The binding site on this target, the thiosulfate sulfurtransferase GlpE from Alphaproteobacteria, posed a mixed chemical problem. Arginines, acidic residues and a histidine lay among greasy methionine and leucine side chains, so an antibody Fv had to accommodate charge and nonpolar surface together. All structures and binding effects described here were computed predictions, not experimental findings.

Target sequence: MNLLARIFGGKPADPDDWVEAADLAALLKSKTPPVIVDVRGPGEFSGPVGHIASARNIPLNQFPNHIAKLVAEPRALVLVCHSDRRSAAAAKMLRRAGRTKVAVLRGGMMGWRT

Starting heavy and light chains: VH: EVQLVESGGGLVQPGGSLRLSCAASEFTFSSYEMSWVRQAPGKGLEWVSVIGDLGNAEYADSVKGRFTISRDNSKNTLYLQMNSLRAEDTGVYYCARLDSDTIAYWGQGTLVTVSS VL: DIQMTQSPSSLSASVGDRVTITCQASQDIINFFNWYQQKPGKAPKLLIFDATKLQTGVPSRFSASGSGTDFTFTISSLQPEDIATYYCHQDYSVPSTFGQGTRLEIK

Folding the sequences together gives this model.
Amino acid sequence: MNLLARIFGGKPADPDDWVEAADLAALLKSKTPPVIVDVRGPGEFSGPVGHIASARNIPLNQFPNHIAKLVAEPRALVLVCHSDRRSAAAAKMLRRAGRTKVAVLRGGMMGWRT
Amino acid sequence: EVQLVESGGGLVQPGGSLRLSCAASEFTFSSYEMSWVRQAPGKGLEWVSVIGDLGNAEYADSVKGRFTISRDNSKNTLYLQMNSLRAEDTGVYYCARLDSDTIAYWGQGTLVTVSS
Amino acid sequence: DIQMTQSPSSLSASVGDRVTITCQASQDIINFFNWYQQKPGKAPKLLIFDATKLQTGVPSRFSASGSGTDFTFTISSLQPEDIATYYCHQDYSVPSTFGQGTRLEIK
């Protein structure tokens, strides 16, 4: 069973499916890397902690405007914020809109090895 | 219960340096983000810096380039190295533990006075 | 940076009074918002997190409401031990920021 199947292939989800930083790093090197959405503010995204290079920045207070496109996204989807509080909130929005397969980076950018 | 004890405050001249320490106990220190918050005499609270469990850090603009937050998880200790101190850095410095990004527990503070 | 503006800056009230403090954020912060109490000579204490939730051990006379940009903190019946300065705080984005504080005194 590959890493995507372990993270996204389970039973109907726990509301907060998690991915650990080491597993996400491996997924980013794979043939089919996940779509990364960083829900921090633009100043944080461009700030000294940095961001995951492939990430799309969609701040949480603008996130509702993007839900339809993200629900339709065929690739695996991982949400990221400073730690994981904002990204967990975004994941709940997506699940309410019908996307049950979404994961949150546990510990966010503050726990990300750069 | 969570305990945070700051030390290292004192009187220092402008341009000087000081290192604050915060001894943490009664929780798994390495699992939590930690922060410094300061309060000038008779004034409000100002966030200074935050450090993640793996060492990533953010700073208020007023202290960037002068202050460095660090942690030693083997000693359960948070640090703030303060260089090029200015009179406006005077205040009580609180060590704080974050729970899910929220500043939840505070130490009793240590006073830093920057005066000629 | 997100500016937090409290109102009023100070107030005096009698024991038993209903007390209301407001806070406005310069941008939408959803519910990533907290209230702190600081008694004279003491460290701040978390009272309310996520805009409306009472921290464990906080008396039920304390309550809060709001989301987005406008937030309200209420003491339903003021007690002598509630003499403190109250701060609002956003933890929506870095840097986190506090309001300027509201100093509460008993008449």

Numbering ran sequentially along each chain and followed no antibody scheme. At the start, heavy-chain CDR-H2 lay against the target loop from M109 to R113, and CDR-H3 reached target S83 and R85. The light chain covered target E44, L60, N61, R85 and R86. Each mutant was built on the best design so far and compared with it.

The first mutant changed heavy-chain N to E at position 56, in CDR-H2. The asparagine had hydrogen-bonded to the backbone of target M109 and W112 and rested against M110. The mutant was predicted to bind much more weakly, and no reliable pose emerged. Glutamate is longer, charged and unable to donate hydrogen bonds, so it probably could not reproduce the amide's fit to that backbone.

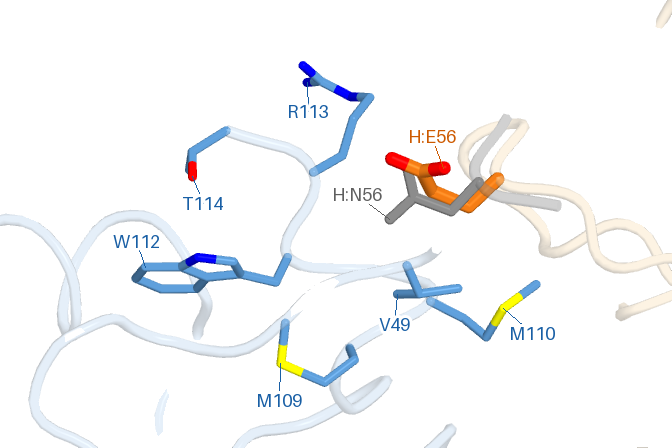
Heavy-chain N to E at position 56 near target M109, M110 and W112, with the old side chain gray, the new one orange and target residues blue. These views use one predicted model apiece and draw its polar contacts as dashes; a bond that most other predictions lack is treated as absent in the text.

The next mutant paired heavy-chain L to W at position 54 with light-chain D to T at position 50. The leucine had lain against target G111 and R113, and the aspartate had formed a salt bridge with target R85. The calculation strongly disfavored the pair and could not place the antibody with confidence. The bulky indole, the missing charge or both could have been responsible.

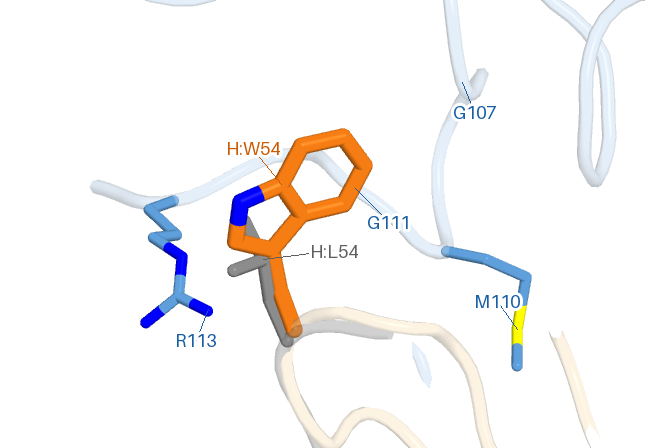
Heavy-chain L to W at position 54, with target M110, G111 and R113.

Heavy-chain D to L at position 53 replaced a CDR-H2 residue that only grazed target M110. This was predicted to be very damaging, and the binding mode became uncertain. So faint a contact did not explain the loss, though the aspartate may have helped shape its loop.

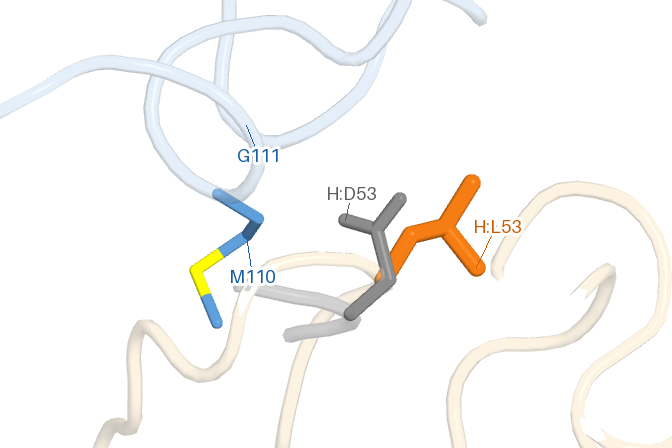
Heavy-chain D to L at position 53, with target M110 and G111.

In CDR-H1, heavy-chain E to Y at position 33 altered a residue that hydrogen-bonded to target H82 and leaned on M110. The mutant was expected to be a weaker binder. The tyrosine contacted target S83, G107 and M110 and hydrogen-bonded to the G107 backbone, but no longer engaged H82. Despite these new contacts, a rigid aromatic ring may have suited the space less well than a flexible chain.

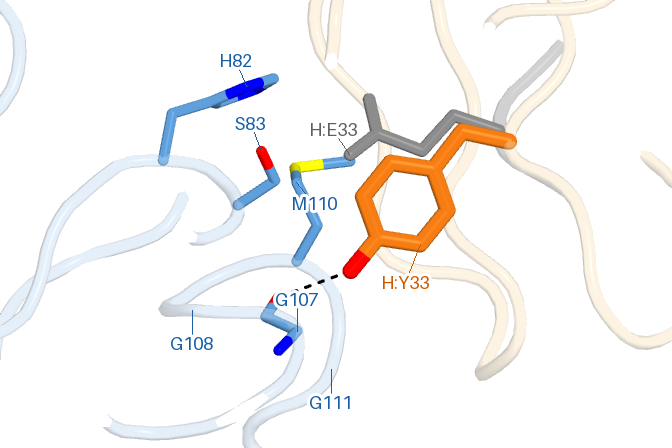
Heavy-chain E to Y at position 33, with target H82, S83, G107 and M110.

Heavy-chain N to G at position 56 removed the side chain that bonded to the backbone of target M109 and W112 and touched M110. The substitution was expected to hurt. Glycine made a backbone-to-backbone hydrogen bond with target M110, while heavy-chain E33 lost its bond to target H82. Taken with the glutamate result, this suggested that the asparagine's size and neutral amide both suited the target loop.

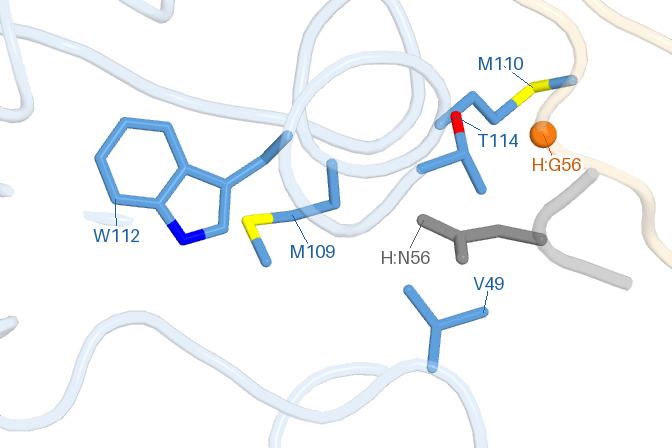
Heavy-chain N to G at position 56, with target M109, M110 and W112.

Light-chain F to D at position 32 changed a CDR-L1 ring that sat against target L60, R85 and R86. Much weaker binding was predicted, with no dependable pose. Although an acid might seem a natural partner for arginines, the ring probably supplied a broad surface for the leucine and the arginine stems that a small carboxylate could not.

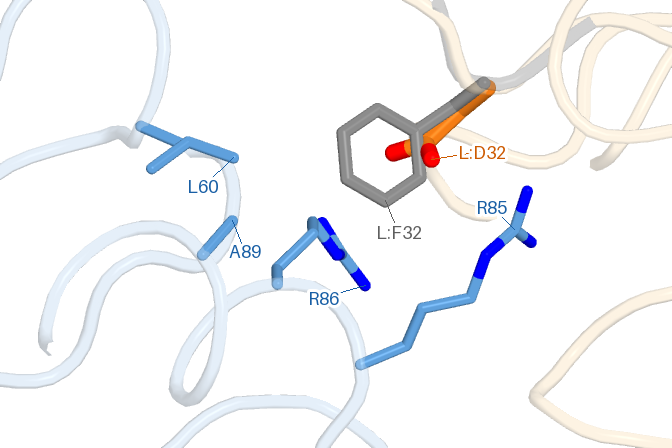
Light-chain F to D at position 32, superposed on the parent pose, with target L60, R85 and R86.

Heavy-chain G to L at position 52 added a side chain where CDR-H2 just brushed target M110. The calculation strongly disfavored it and settled on no clear complex. There may have been no room for leucine, or the loop may have needed the backbone freedom of glycine.

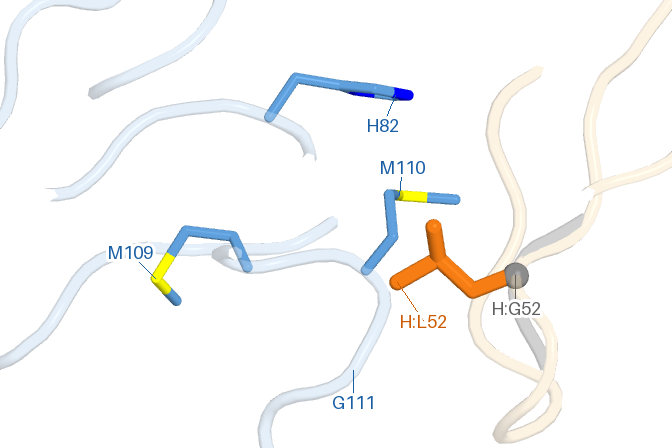
Heavy-chain G to L at position 52, superposed on the parent pose, with target H82 and M110.

In CDR-H3, heavy-chain S to L at position 100 was combined with T to G at position 102. Both old residues had hydrogen-bonded to target R85, the serine through its backbone. The mutant was expected to be a far weaker binder, and its placement was unreliable. Losing the threonine hydroxyl and loosening the loop were plausible causes, but the leucine's share could not be separated.

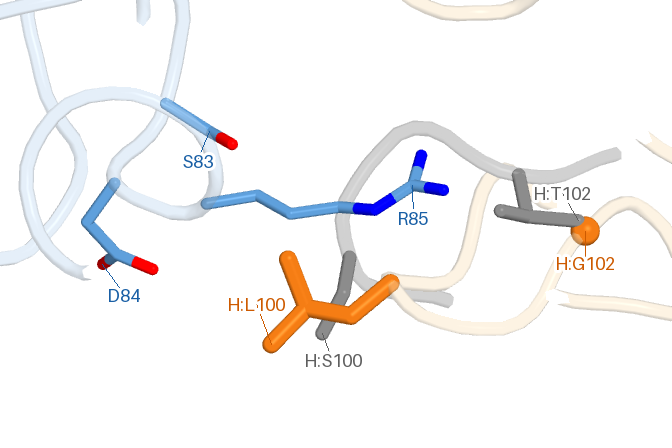
Heavy-chain S to L at position 100 and T to G at position 102, superposed on the parent pose, with target S83, D84 and R85.

Heavy-chain D to L at position 101 came with light-chain S to K at position 93. The aspartate had hydrogen-bonded to target S83, whereas the serine had made only marginal contact with target E44 and R86. Together they were predicted to be very damaging, leaving no trustworthy pose. Leucine could not keep the side-chain hydrogen bond, and lysine may have been repelled by target R86, so either could have contributed.

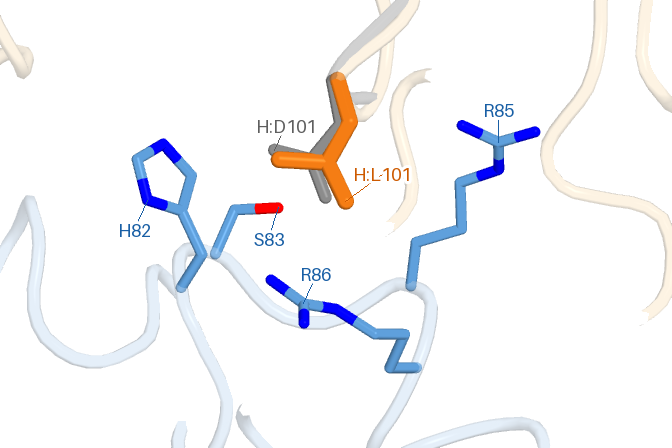
Heavy-chain D to L at position 101, superposed on the parent pose, with target H82, S83 and R85.

Heavy-chain S to R at position 100 revisited the serine whose backbone bonded to target R85. This mutant was predicted to bind more tightly and became the best design so far. The arginine formed a salt bridge with target D84. Its long, positive side chain apparently reached an acid that the short serine had left unused.

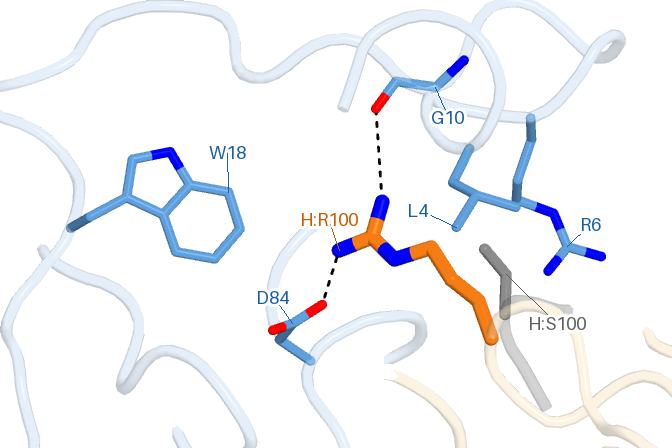
Heavy-chain S to R at position 100, with the two designs superposed, near target W18 and D84.

With that arginine in place, light-chain D to Y at position 50 was combined with K to R at position 53, both in CDR-L2. The aspartate had been salt-bridged to target R85, and the lysine had no lasting target contact. The pair was expected to hurt. Neither new residue engaged the target steadily. Light-chain D91 gained a backbone hydrogen bond to target R85, and light-chain S93 lost a bond it had by then formed with target E44. The missing salt bridge was the likeliest cause, though it was never removed alone.

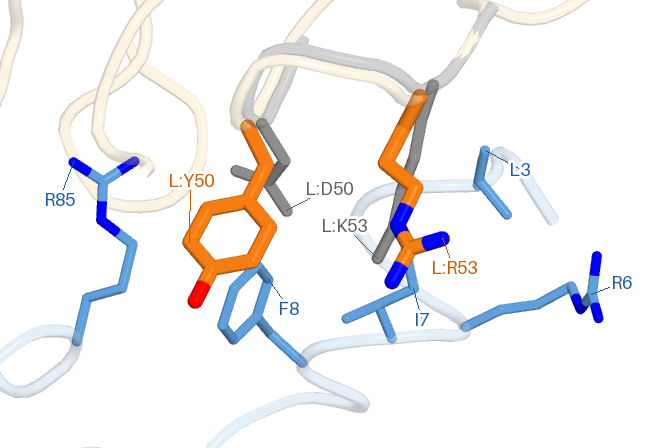
Light-chain D to Y at position 50 and K to R at position 53, with target I7, F8 and R85.

Light-chain I to L at position 30 exchanged isomers at a CDR-L1 contact with target L60 and N61. It was predicted to be tolerated, with little change, and isoleucine was kept. Leucine touched the same residues, suggesting that nonpolar bulk mattered more here than the position of the branch.

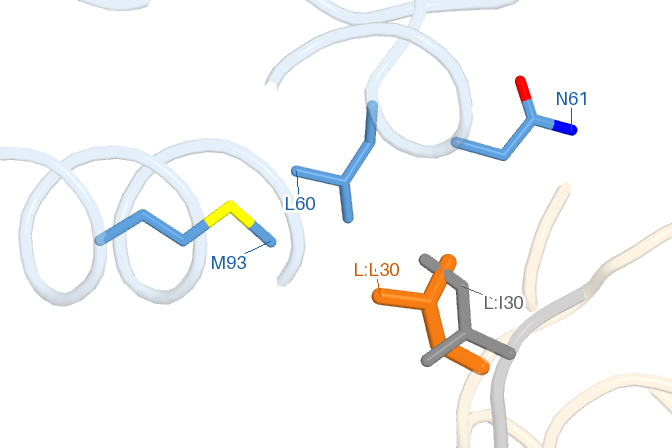
Light-chain I to L at position 30, with target L60, N61 and M93.

Heavy-chain L to D at position 98 changed a CDR-H3 residue that had no persistent contact with the target. The calculation favored it, and it was carried forward. The aspartate made no steady contact either, but heavy-chain D101 gained a hydrogen bond to target H82 while heavy-chain E33 lost its own. The benefit was presumably indirect, perhaps through a small rearrangement of CDR-H3.

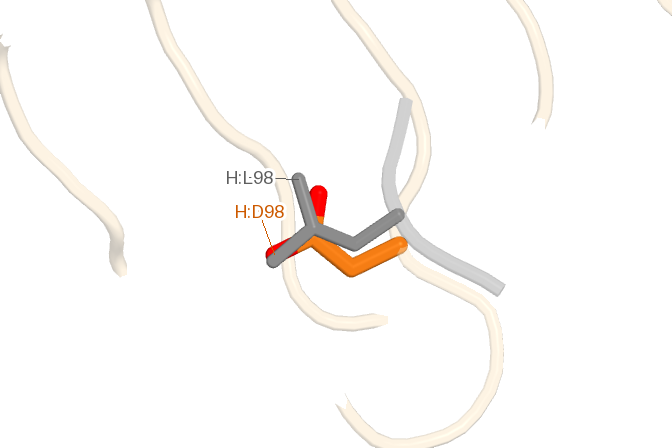
Heavy-chain L to D at position 98, with no target residue near enough to be drawn.

Heavy-chain A to Y at position 57 enlarged a CDR-H2 residue in glancing contact with target P48, V49 and M110. The mutant was predicted to bind much more weakly. The tyrosine still only skimmed target V49 and M110, so the contacts did not account for the drop. The ring may have disturbed the loop beside heavy-chain N56.

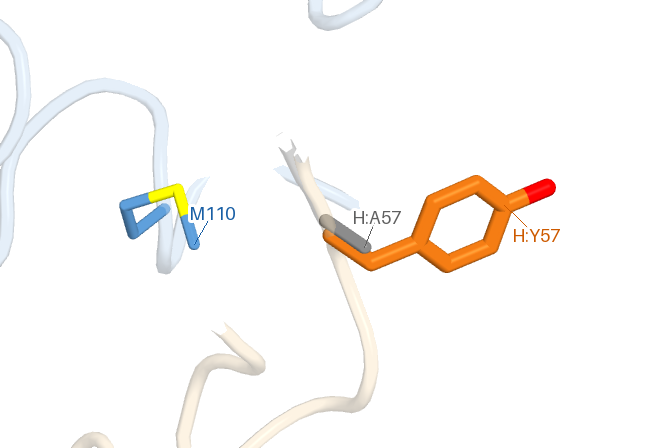
Heavy-chain A to Y at position 57, with target M110.

Another mutant joined heavy-chain E to Q at position 33 with light-chain S to E at position 93. By this stage the glutamate only rested on target M110, and the serine hydrogen-bonded to target E44. The combination was predicted to be advantageous, and both substitutions were kept. Glutamine preserved the M110 contact, while the new glutamate sat close to the like charge of target E44. Heavy-chain E58 gained a hydrogen bond to target H82 and left P48, and heavy-chain D101 added a bond to the target S83 backbone. Removing a charge near these heavy-chain acids may have helped them settle, but neither substitution could be credited alone.

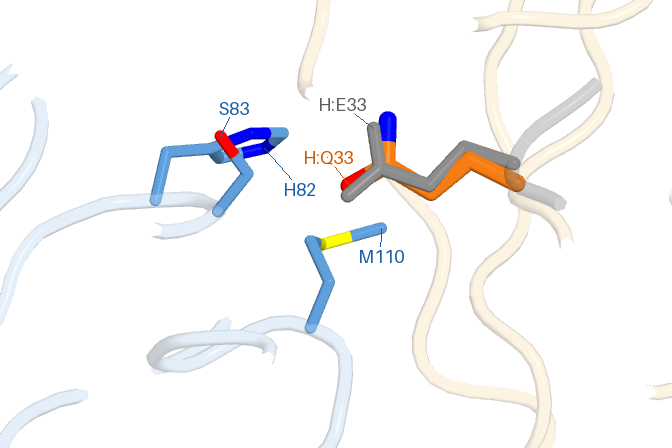
Heavy-chain E to Q at position 33, with target H82, S83 and M110.

Heavy-chain V to I at position 50 lengthened a side chain that scarcely reached target H82 and M110. Predicted binding was essentially unchanged, so valine stayed. Isoleucine made firmer contact with target H82, but the extra carbon seemed to bring no net benefit.

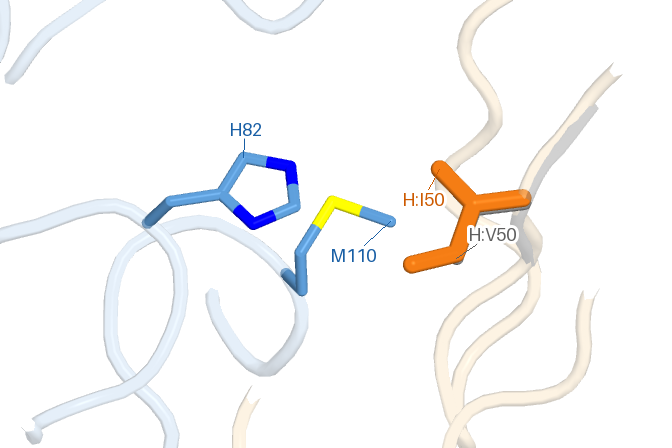
Heavy-chain V to I at position 50, with target H82 and M110.

Heavy-chain D to K at position 101 was paired with light-chain D to Q at position 91. The heavy-chain aspartate had hydrogen-bonded to target H82 and S83, and the light-chain one had formed a salt bridge with target R85. A far weaker binder was expected, and no convincing pose was found. Lysine could not accept those hydrogen bonds and would have brought positive charge near the target arginines, although the glutamine's role was unresolved by this mutant.

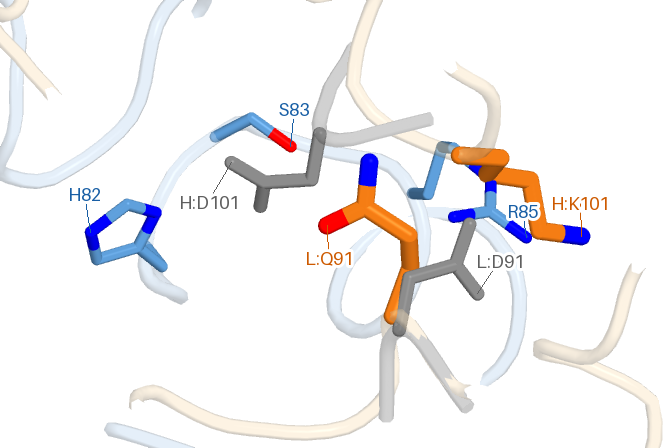
Heavy-chain D to K at position 101 and light-chain D to Q at position 91, superposed on the parent pose, with target H82, S83 and R85.

Heavy-chain Q to M at position 33 was also combined with light-chain D to Q at position 91, changing the residues that touched target M110 and salt-bridged to R85, respectively. The pair was predicted to be tolerated without clear gain and was not kept. Methionine lay against target H82 and M110, the new glutamine had no steady contact, and heavy-chain D101 gained a backbone hydrogen bond to target R85. The salt bridge was thus either dispensable or compensated, which pointed to lysine as the main problem in the preceding mutant.

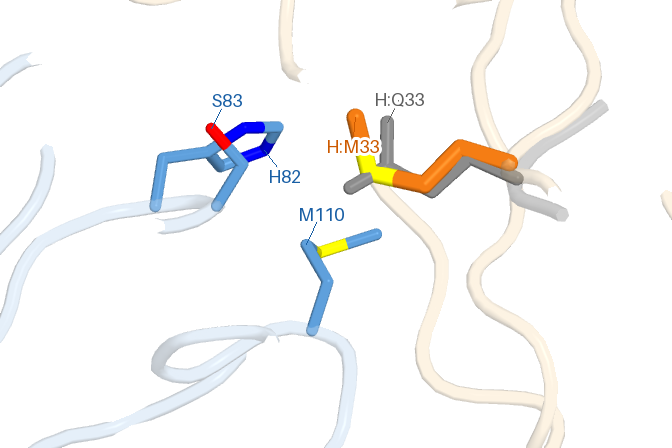
Heavy-chain Q to M at position 33, with target H82, S83 and M110.

The best design overall carried heavy-chain E to Q at position 33, L to D at position 98 and S to R at position 100, with light-chain S to E at position 93. It was predicted to bind much more tightly than the starting antibody, with a confidently modelled interface.

Final heavy and light chains: VH: EVQLVESGGGLVQPGGSLRLSCAASEFTFSSYQMSWVRQAPGKGLEWVSVIGDLGNAEYADSVKGRFTISRDNSKNTLYLQMNSLRAEDTGVYYCARDDRDTIAYWGQGTLVTVSS VL: DIQMTQSPSSLSASVGDRVTITCQASQDIINFFNWYQQKPGKAPKLLIFDATKLQTGVPSRFSASGSGTDFTFTISSLQPEDIATYYCHQDYEVPSTFGQGTRLEIK

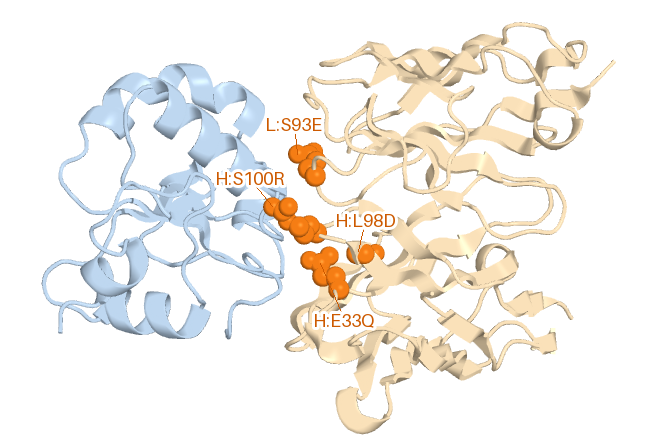
The whole final complex, with the target pale blue, the binder pale orange and side chains differing from the start as orange spheres.

Overall, the predictions favored complementary polar groups along the target stretch from H82 to R85: heavy-chain R100 for D84, D101 for H82 and S83, and T102 for R85, supported indirectly by heavy-chain D98. An acid at light-chain position 50 also appeared to suit target R85, although the evidence for it, as for heavy-chain positions 101 and 102, came from paired substitutions. Around target L60 and R86, they favored aromatic light-chain F32, with either isoleucine or leucine at position 30. Light-chain Y92 and V94 contributed contacts there and at target E44 but were never varied.

At the target M110 loop, the predictions favored the amide of heavy-chain N56 and a flexible, probably neutral side chain at heavy-chain position 33. They disfavored an aromatic ring at that position, added bulk at heavy-chain positions 52 and 57, and leucine at heavy-chain position 53, even though those CDR-H2 residues had hardly touched the target.